Redesigning a minibinder for a dynein light chain

The binder covers a stretch of the dynein light chain from Bdelloidea made up of an exposed strand edge, the helix beside it, and a neighbouring patch of sheet and loops. The binder's first strand pairs with that edge, and its second helix lies across the patch. All structures and effects on binding described here are computed, not measured.

Target sequence: MESGIMFQDTMSKWNIVTQLSGITDTMRTNILSTLRTSIETHGSSKAMEVCKNTKTWLDETYGEYWCVIVGAAGESSSYCSYFDNMFLAVEESGLKWRITVFKQAIA

Starting binder: MSKSDGDFLEIDASIPNAEVEAYKDANGIRIFYKKDGERTEFRSWEEFFAAAGRDFPQLVRYIAFLLSQ

Predicted starting complex, target first:
């Protein structure tokens, strides 16, 4: 249906800002799916709950210790030169959120 | 906290003996840092960086990058 095209545009509007090599395309897909589910569950008024839910899932699924950061989307600006390979930054276009996840290196 | 039009930031991070939870909105920042069971609150990134820079080096560098934009 034609309405499905507009709906799909809204639902598929993730912009990949940065994906370093330790984040595989499969991992990215799973992370985006979890983020979408978390946003639908907690609502856009609960960004900290999305943060906590996503971090818990990442720690359980891909091993501890992840950092999760949610903020306002902005003009694209990439910071990837100094991170390990397990770093993903994406933007959700409907909410105008930038979501960054990376695994903390433990010395 | 919900996204609003404008400046906000929500952070949740951990290492084996420390956790940080932070948010920033139009009213300012609140940073809740727990290390070795001791809870500390900061109202500035400078205080957080001084306390957590050795524990969360990647997070601190990323936040500093965001603030420099």
């Amino acid at each position: 249906m034609e309405s499905g095209i507009m709906f799909q545009d809204t639902m598929s509007k993730w912009n990949i800002v940065t994906q370093l090599s330790g984040i595989t395309d499969t991992m990215r897909t799973n992370i985006l799916s979890t983020l979408r589910t978390s946003i639908e569950t907690h609502g856009s008024s609960k960004a900290m709950e999305v943060c906590k839910n996503t971090k818990t899932w990442l720690d359980e699924t891909y091993g501890e210790y992840w950092c999760v950061i949610v903020g306002a989307a902005g003009e694209s600006s990439s910071y990837c030169s100094y991170f390990d390979n397990m770093f993903l930054a994406v933007e959700e276009s409907g909410l105008k959120w930038r979501i960054t996840v990376f695994k903390q290196a433990i010395a | 906290m919900s996204k609003s039009d404008g400046d906000f930031l929500e952070i949740d991070a951990s290492i084996p003996n420390a956790e940080v939870e932070a948010y920033k909105d139009a009213n300012g920042i609140r940073i809740f840092y727990k290390k070795d069971g001791e809870r500390t609150e900061f109202r500035s990134w400078e205080e957080f960086f001084a306390a957590a820079g050795r524990d969360f080096p990647q997070l601190v560098r990323y936040i500093a990058f965001l603030l420099s934009q």

Each mutant is built on the running best, initially the starting design. Residues belong to the binder unless marked as the target's.

1. Q: I15 lies against target Q104 and I106, while E21 touches target M48 and forms a salt bridge with target K52. What do I15L and E21L do? A: The prediction is about level, so the running best stays. L15 keeps target Q104, and L21 rests against target M48 and K52. The salt bridge appears dispensable here.

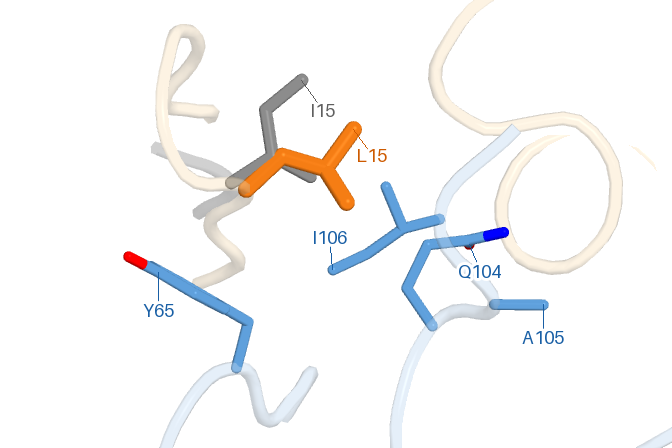
I15L beside target Y65, Q104, A105 and I106, with the old side chain gray, the new one orange and target residues blue. Throughout, dashed lines are the polar contacts of just the one model drawn; only those that persist from model to model count as bonds in the text.

2. Q: Strand residue A13 meets target C67, and helix residue F65 covers target S78 and Y79. How do A13E and F65M fare? A: They come out far behind in the prediction and are dropped. E13 finds no lasting partner, M65 only grazes target S78, and nearby contacts loosen. A charged side chain may fit poorly in alanine's small space, though neither replacement is tested alone.

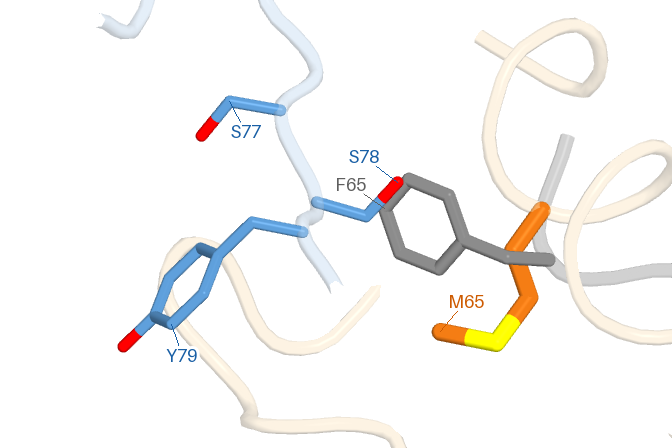
F65M near target S77, S78 and Y79.

3. Q: E10 touches target A47 and M48 and pairs its backbone with target V70; S14 hydrogen-bonds to target K55. What follows from E10I and S14Y? A: Expected affinity hardly changes, and neither is kept. I10 preserves the pairing and adds target C51. Y14 lies along target K55, D59 and Y65, hydrogen-bonding to target D59 and E64. Q58 loses its bond to target Q104, perhaps offsetting these gains.

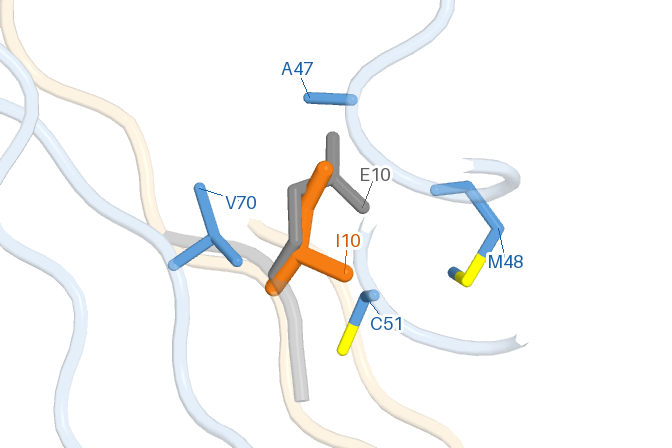
E10I among target A47, M48, C51 and V70.

4. Q: F8 nestles against target V70, G71, A72 and W97. Y62 touches target I69, Y79, F83, F87 and T100, hydrogen-bonding to the last. What about F8Y with Y62W? A: The pair is expected to reduce affinity greatly and is discarded. Y8 keeps only a backbone bond to target A72, while W62 gives up target Y79 and T100. Loosening both sites at once may be the cost.

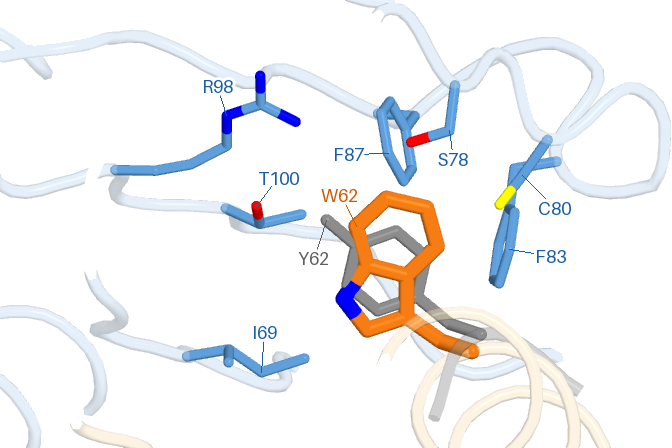
Y62W with target I69, S78, C80, F83, F87, R98 and T100.

5. Q: Loop residue S2 has no regular partner, and strand residue S14 bonds to target K55. How does a mutant with S2T and S14P compare? A: It falls far behind in the prediction and is set aside. T2 stays free, P14 merely brushes target Y65 and Q104, and L59 leaves target I69. Proline is the likelier cause, since its ring constrains the backbone and removes the amide hydrogen.

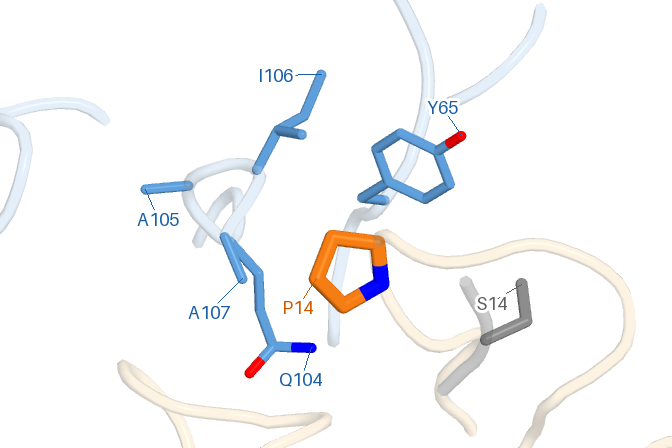
S14P near target Y65, Q104, A105, I106 and A107, with the old binder laid onto the new pose.

6. Q: S2 is free, K3 skims target S44, L95 and W97, S14 bonds to target K55, and R61 leans on target Y82. What happens with S2W, K3I, S14G and R61A? A: Predicted binding is much the same, and the running best stands. W2 and I3 stay off the target, A61 grazes target C80, and G14 makes a backbone hydrogen bond to target Q104. Neither the serine hydroxyl nor the arginine seems essential.

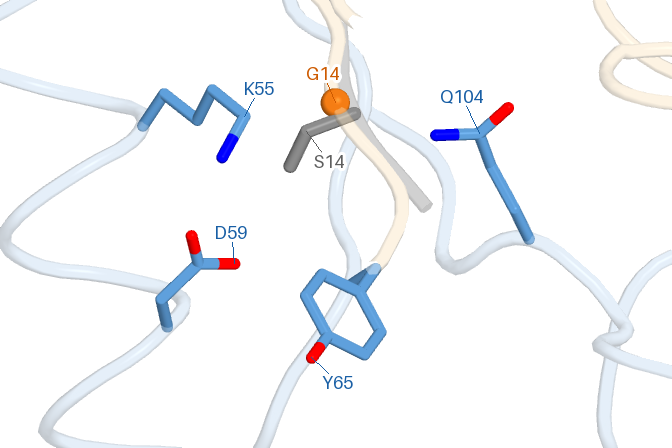
S14G beside target K55, D59, Y65 and Q104.

7. Q: K3 skims the target, F8 sits by target V70 and W97, E21 pairs with target K52, and F65 covers target S78 and Y79. What is the effect of K3F, F8E, E21Q and F65I? A: The prediction shows little difference, so none is adopted. F3 is free, E8 makes only faint contact, Q21 keeps target M48, and I65 meets target Y79 and Y82. D12 gains target C51 and Y23 gains target M48, but the contacts do not clearly explain why losing the F8 ring is tolerated.

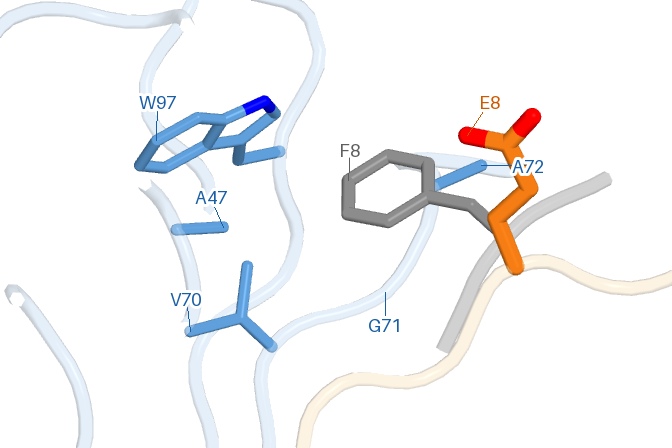
F8E near target A47, V70, G71, A72 and W97.

8. Q: E10 faces target A47 and M48, and helix residue L59 rests on target I69 and F102. Where do E10A and L59M lead? A: To a near tie in the prediction, leaving the running best unchanged. A10 keeps its contacts and adds target C51, while M59 moves to target C67. F8 loses its backbone bond to target A72, but D7 takes that over and L9 pairs with target V70, which may compensate.

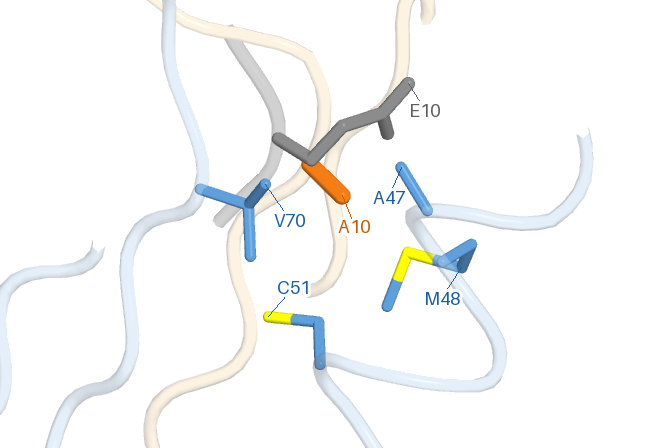
E10A among target A47, M48, C51 and V70.

9. Q: Loop residue F56 brushes target Q104, and Y62 hydrogen-bonds to target T100 amid nonpolar side chains. How do F56L and Y62F perform? A: A large drop in affinity is expected, and both are left behind. L56 still brushes target Q104. F62 touches target I69, S78, F87, T100 and F102 but cannot make the hydrogen bond. That loss may matter with this smaller ring, or F56L may disturb the binder's own fold.

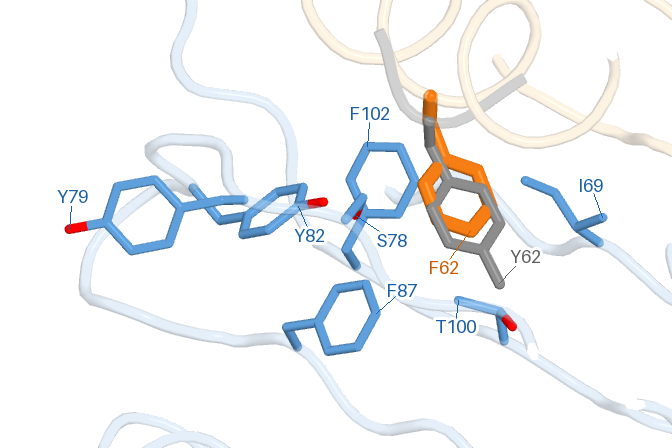
Y62F with target I69, S78, Y79, Y82, F87, T100 and F102.

10. Q: L9 touches target I69, and E21 forms its salt bridge with target K52. What do L9Q and E21R bring? A: The mutant comes out behind in the prediction and is not kept. Q9 only grazes target V70, and R21 retains just target M48. Mutants with a neutral residue at 21 held level, so a positive charge near the target lysine may be the trouble, as may a polar group at 9.

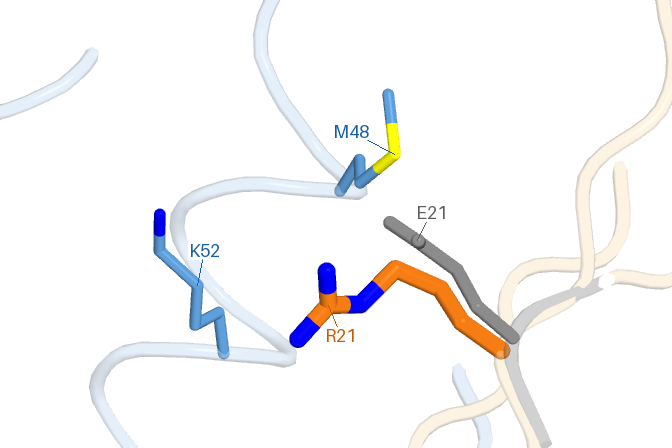
E21R beside target M48 and K52.

11. Q: K3 makes only fleeting contact, while Q58 touches target F83 and F102 and hydrogen-bonds to target Q104. What comes of K3L and Q58Y? A: Expected affinity stays about where it is, as does the running best. L3 is free, and Y58 spreads over target Y82, F83, F102, Q104 and A105. The wider coverage may just balance the lost hydrogen bonds, including that of F8 to target A72.

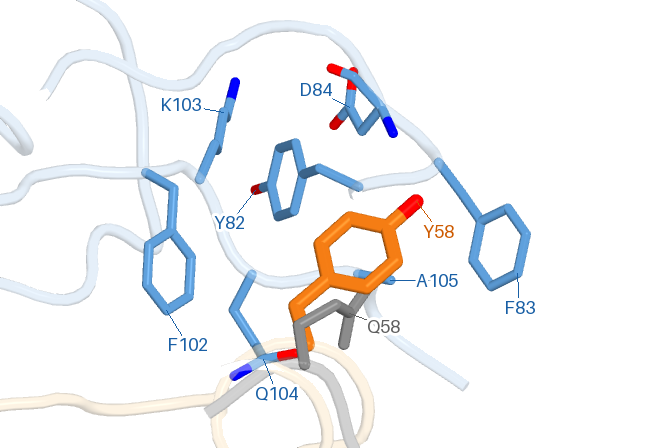
Q58Y among target Y82, F83, D84, F102, K103, Q104 and A105.

12. Q: Y62 sits among target I69, Y79, F83, F87 and T100, and F65 covers target S78 and Y79. What results from Y62W with F65D? A: This pair is expected to enhance affinity and becomes the running best. W62 meets target I69 and F87, and D65 lightly touches target S77 and Y79. E10 gains a hydrogen bond to the backbone of target M48, and the S14 backbone gains one to target Q104. Y62W also appeared in mutant 4, so context matters: perhaps a smaller residue at 65 makes room for tryptophan, or F8Y was the earlier problem.

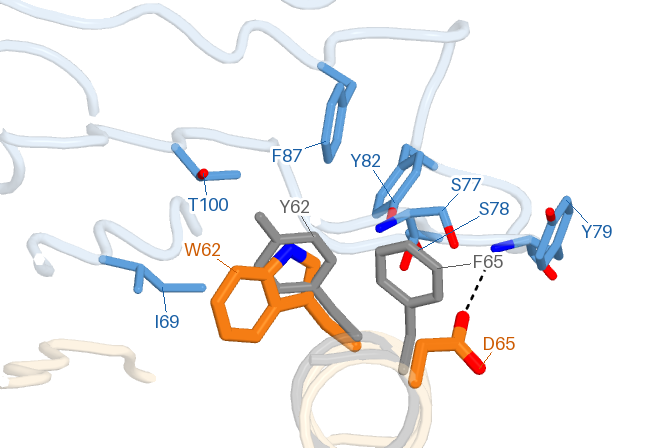
Y62W and F65D with target I69, S77, S78, Y79, Y82, F87 and T100.

13. Q: D7 grazes target A72, P16 touches target Y65 and I106, F56 brushes target Q104, and Q58 meets target Y82 and F102 while bonding to the backbone of target A105. What about D7G, P16K, F56E and Q58M? A: Predicted affinity falls sharply, and the mutant is dropped. The binder cannot be placed reliably, so its new contacts are unknown. Charges in place of P16 and F56 might unsettle its loops, but no single replacement can be blamed.

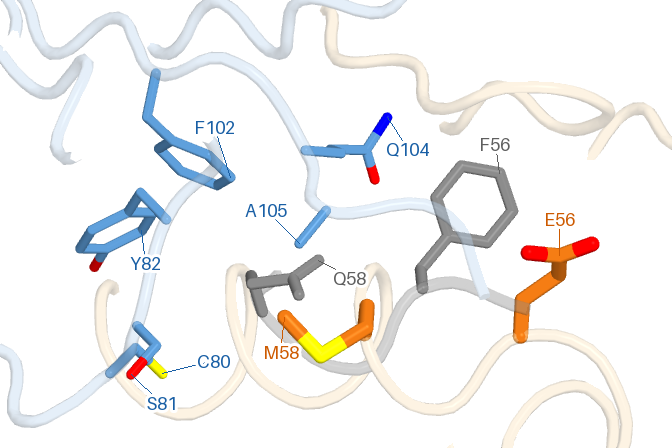
Q58M and F56E near target C80, S81, Y82, F102, Q104 and A105, with the mutant laid onto the earlier design's pose.

14. Q: F8 lies by target V70 and W97, D12 touches target K55 and pairs with target V68, S14 bonds to target K55 and Q104, and Y23 meets target M48. How do F8L, D12E, S14F and Y23G fare? A: They land far behind in the prediction and are discarded. No dependable binding arrangement emerges. Glycine may weaken the binder's second strand just as its pairing strand is altered, though the cause is unresolved.

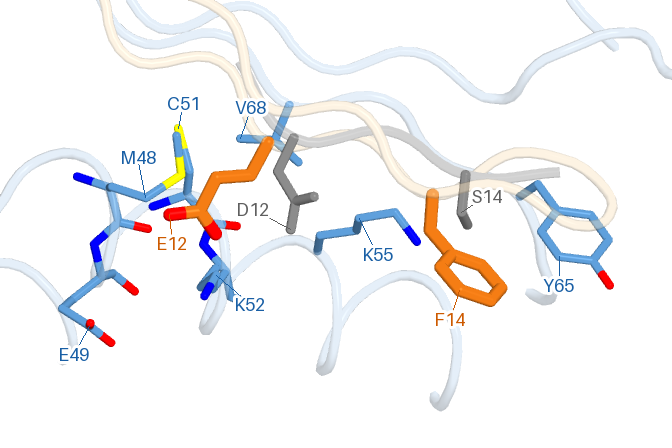
D12E and S14F near target M48, E49, C51, K52, K55, Y65 and V68, with the mutant laid onto the earlier design's pose.

15. Q: F8 touches target V70, G71, A72 and W97, I15 meets target I106, A22 grazes target M48, and L66 rests on target S76. What do F8W, I15V, A22I and L66Y do? A: The mutant comes out ahead in the prediction, and all four enter the running best. W8 keeps the old contacts and reaches target A47. V15 and I22 keep their predecessors' partners, Y66 lies against target E75, and D12 gains target C51 and K52. The larger ring plausibly fills the space between target helix and strand better, but the credit belongs to the set.

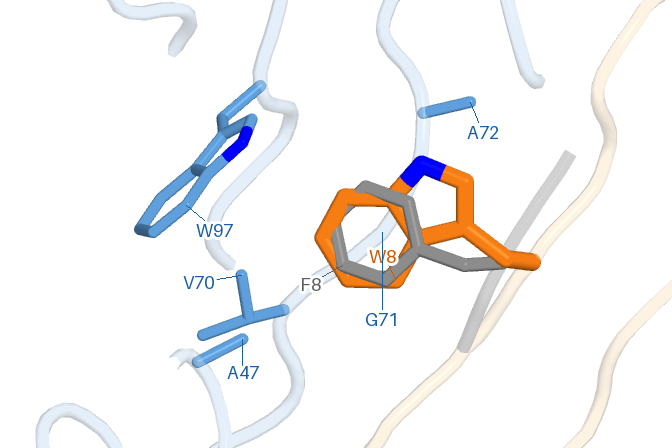
F8W among target A47, V70, G71, A72 and W97.

16. Q: E21 pairs with target K52, L59 touches target C67 and F102, D65 meets target S78, and Q69 lies along target S76 and S77, bonding to the former's backbone. What follows from E21D, L59G, D65S and Q69R? A: They are expected to reduce affinity greatly and are not adopted. The binder shifts, and although D21 keeps the salt bridge, G59 only skims target C80 and F102, and S65 and R69 lose touch. Glycine probably leaves a gap and weakens the helix, though it is not tested alone.

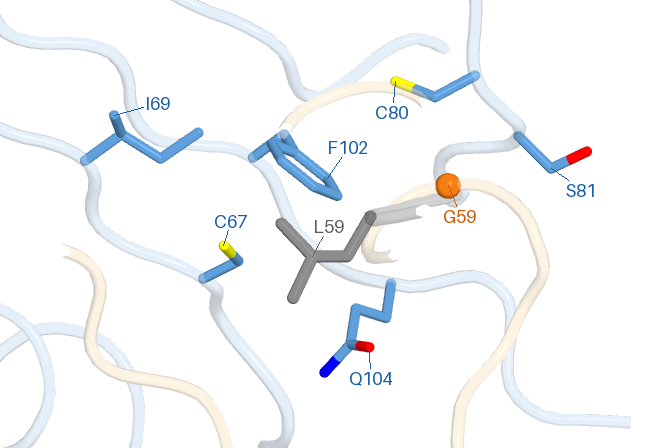
L59G near target C67, I69, C80, S81, F102 and Q104.

The best design overall is mutant 15, carrying F8W, I15V, A22I, Y62W, F65D and L66Y. It comes out far ahead of the start in the prediction, with a confidently modelled interface.

Final binder: MSKSDGDWLEIDASVPNAEVEIYKDANGIRIFYKKDGERTEFRSWEEFFAAAGRDFPQLVRWIADYLSQ

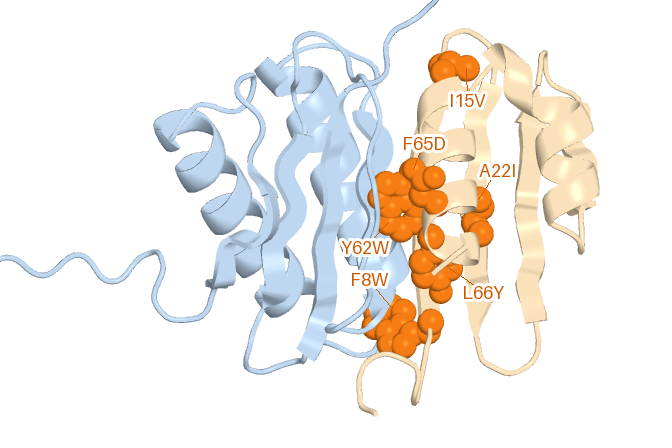
The final complex, with the target pale blue, the binder pale orange and side chains that differ from the start as orange spheres.

The predictions favor a binder strand whose backbone at 8, 10 and 12 pairs with target A72, V70 and V68. Along it they favor tryptophan at 8 by target A47 and W97, a nonpolar residue at 11 against target I69, and a small one at 13 against target C67, with V15 and P16 covering target I106. On the helix they favor a sizeable nonpolar residue at 59 and tryptophan at 62, over target C67, I69 and F102, accompanied by aspartate at 65. Positions 2, 3 and 10 appear permissive, and 21 can be acidic or neutral.

The predictions argue against proline at 14, glycine at 23 or 59, a charge at 13, arginine at 21 facing target K52, and giving up F56. Each warning comes from a mutant with several replacements, so these remain inferences.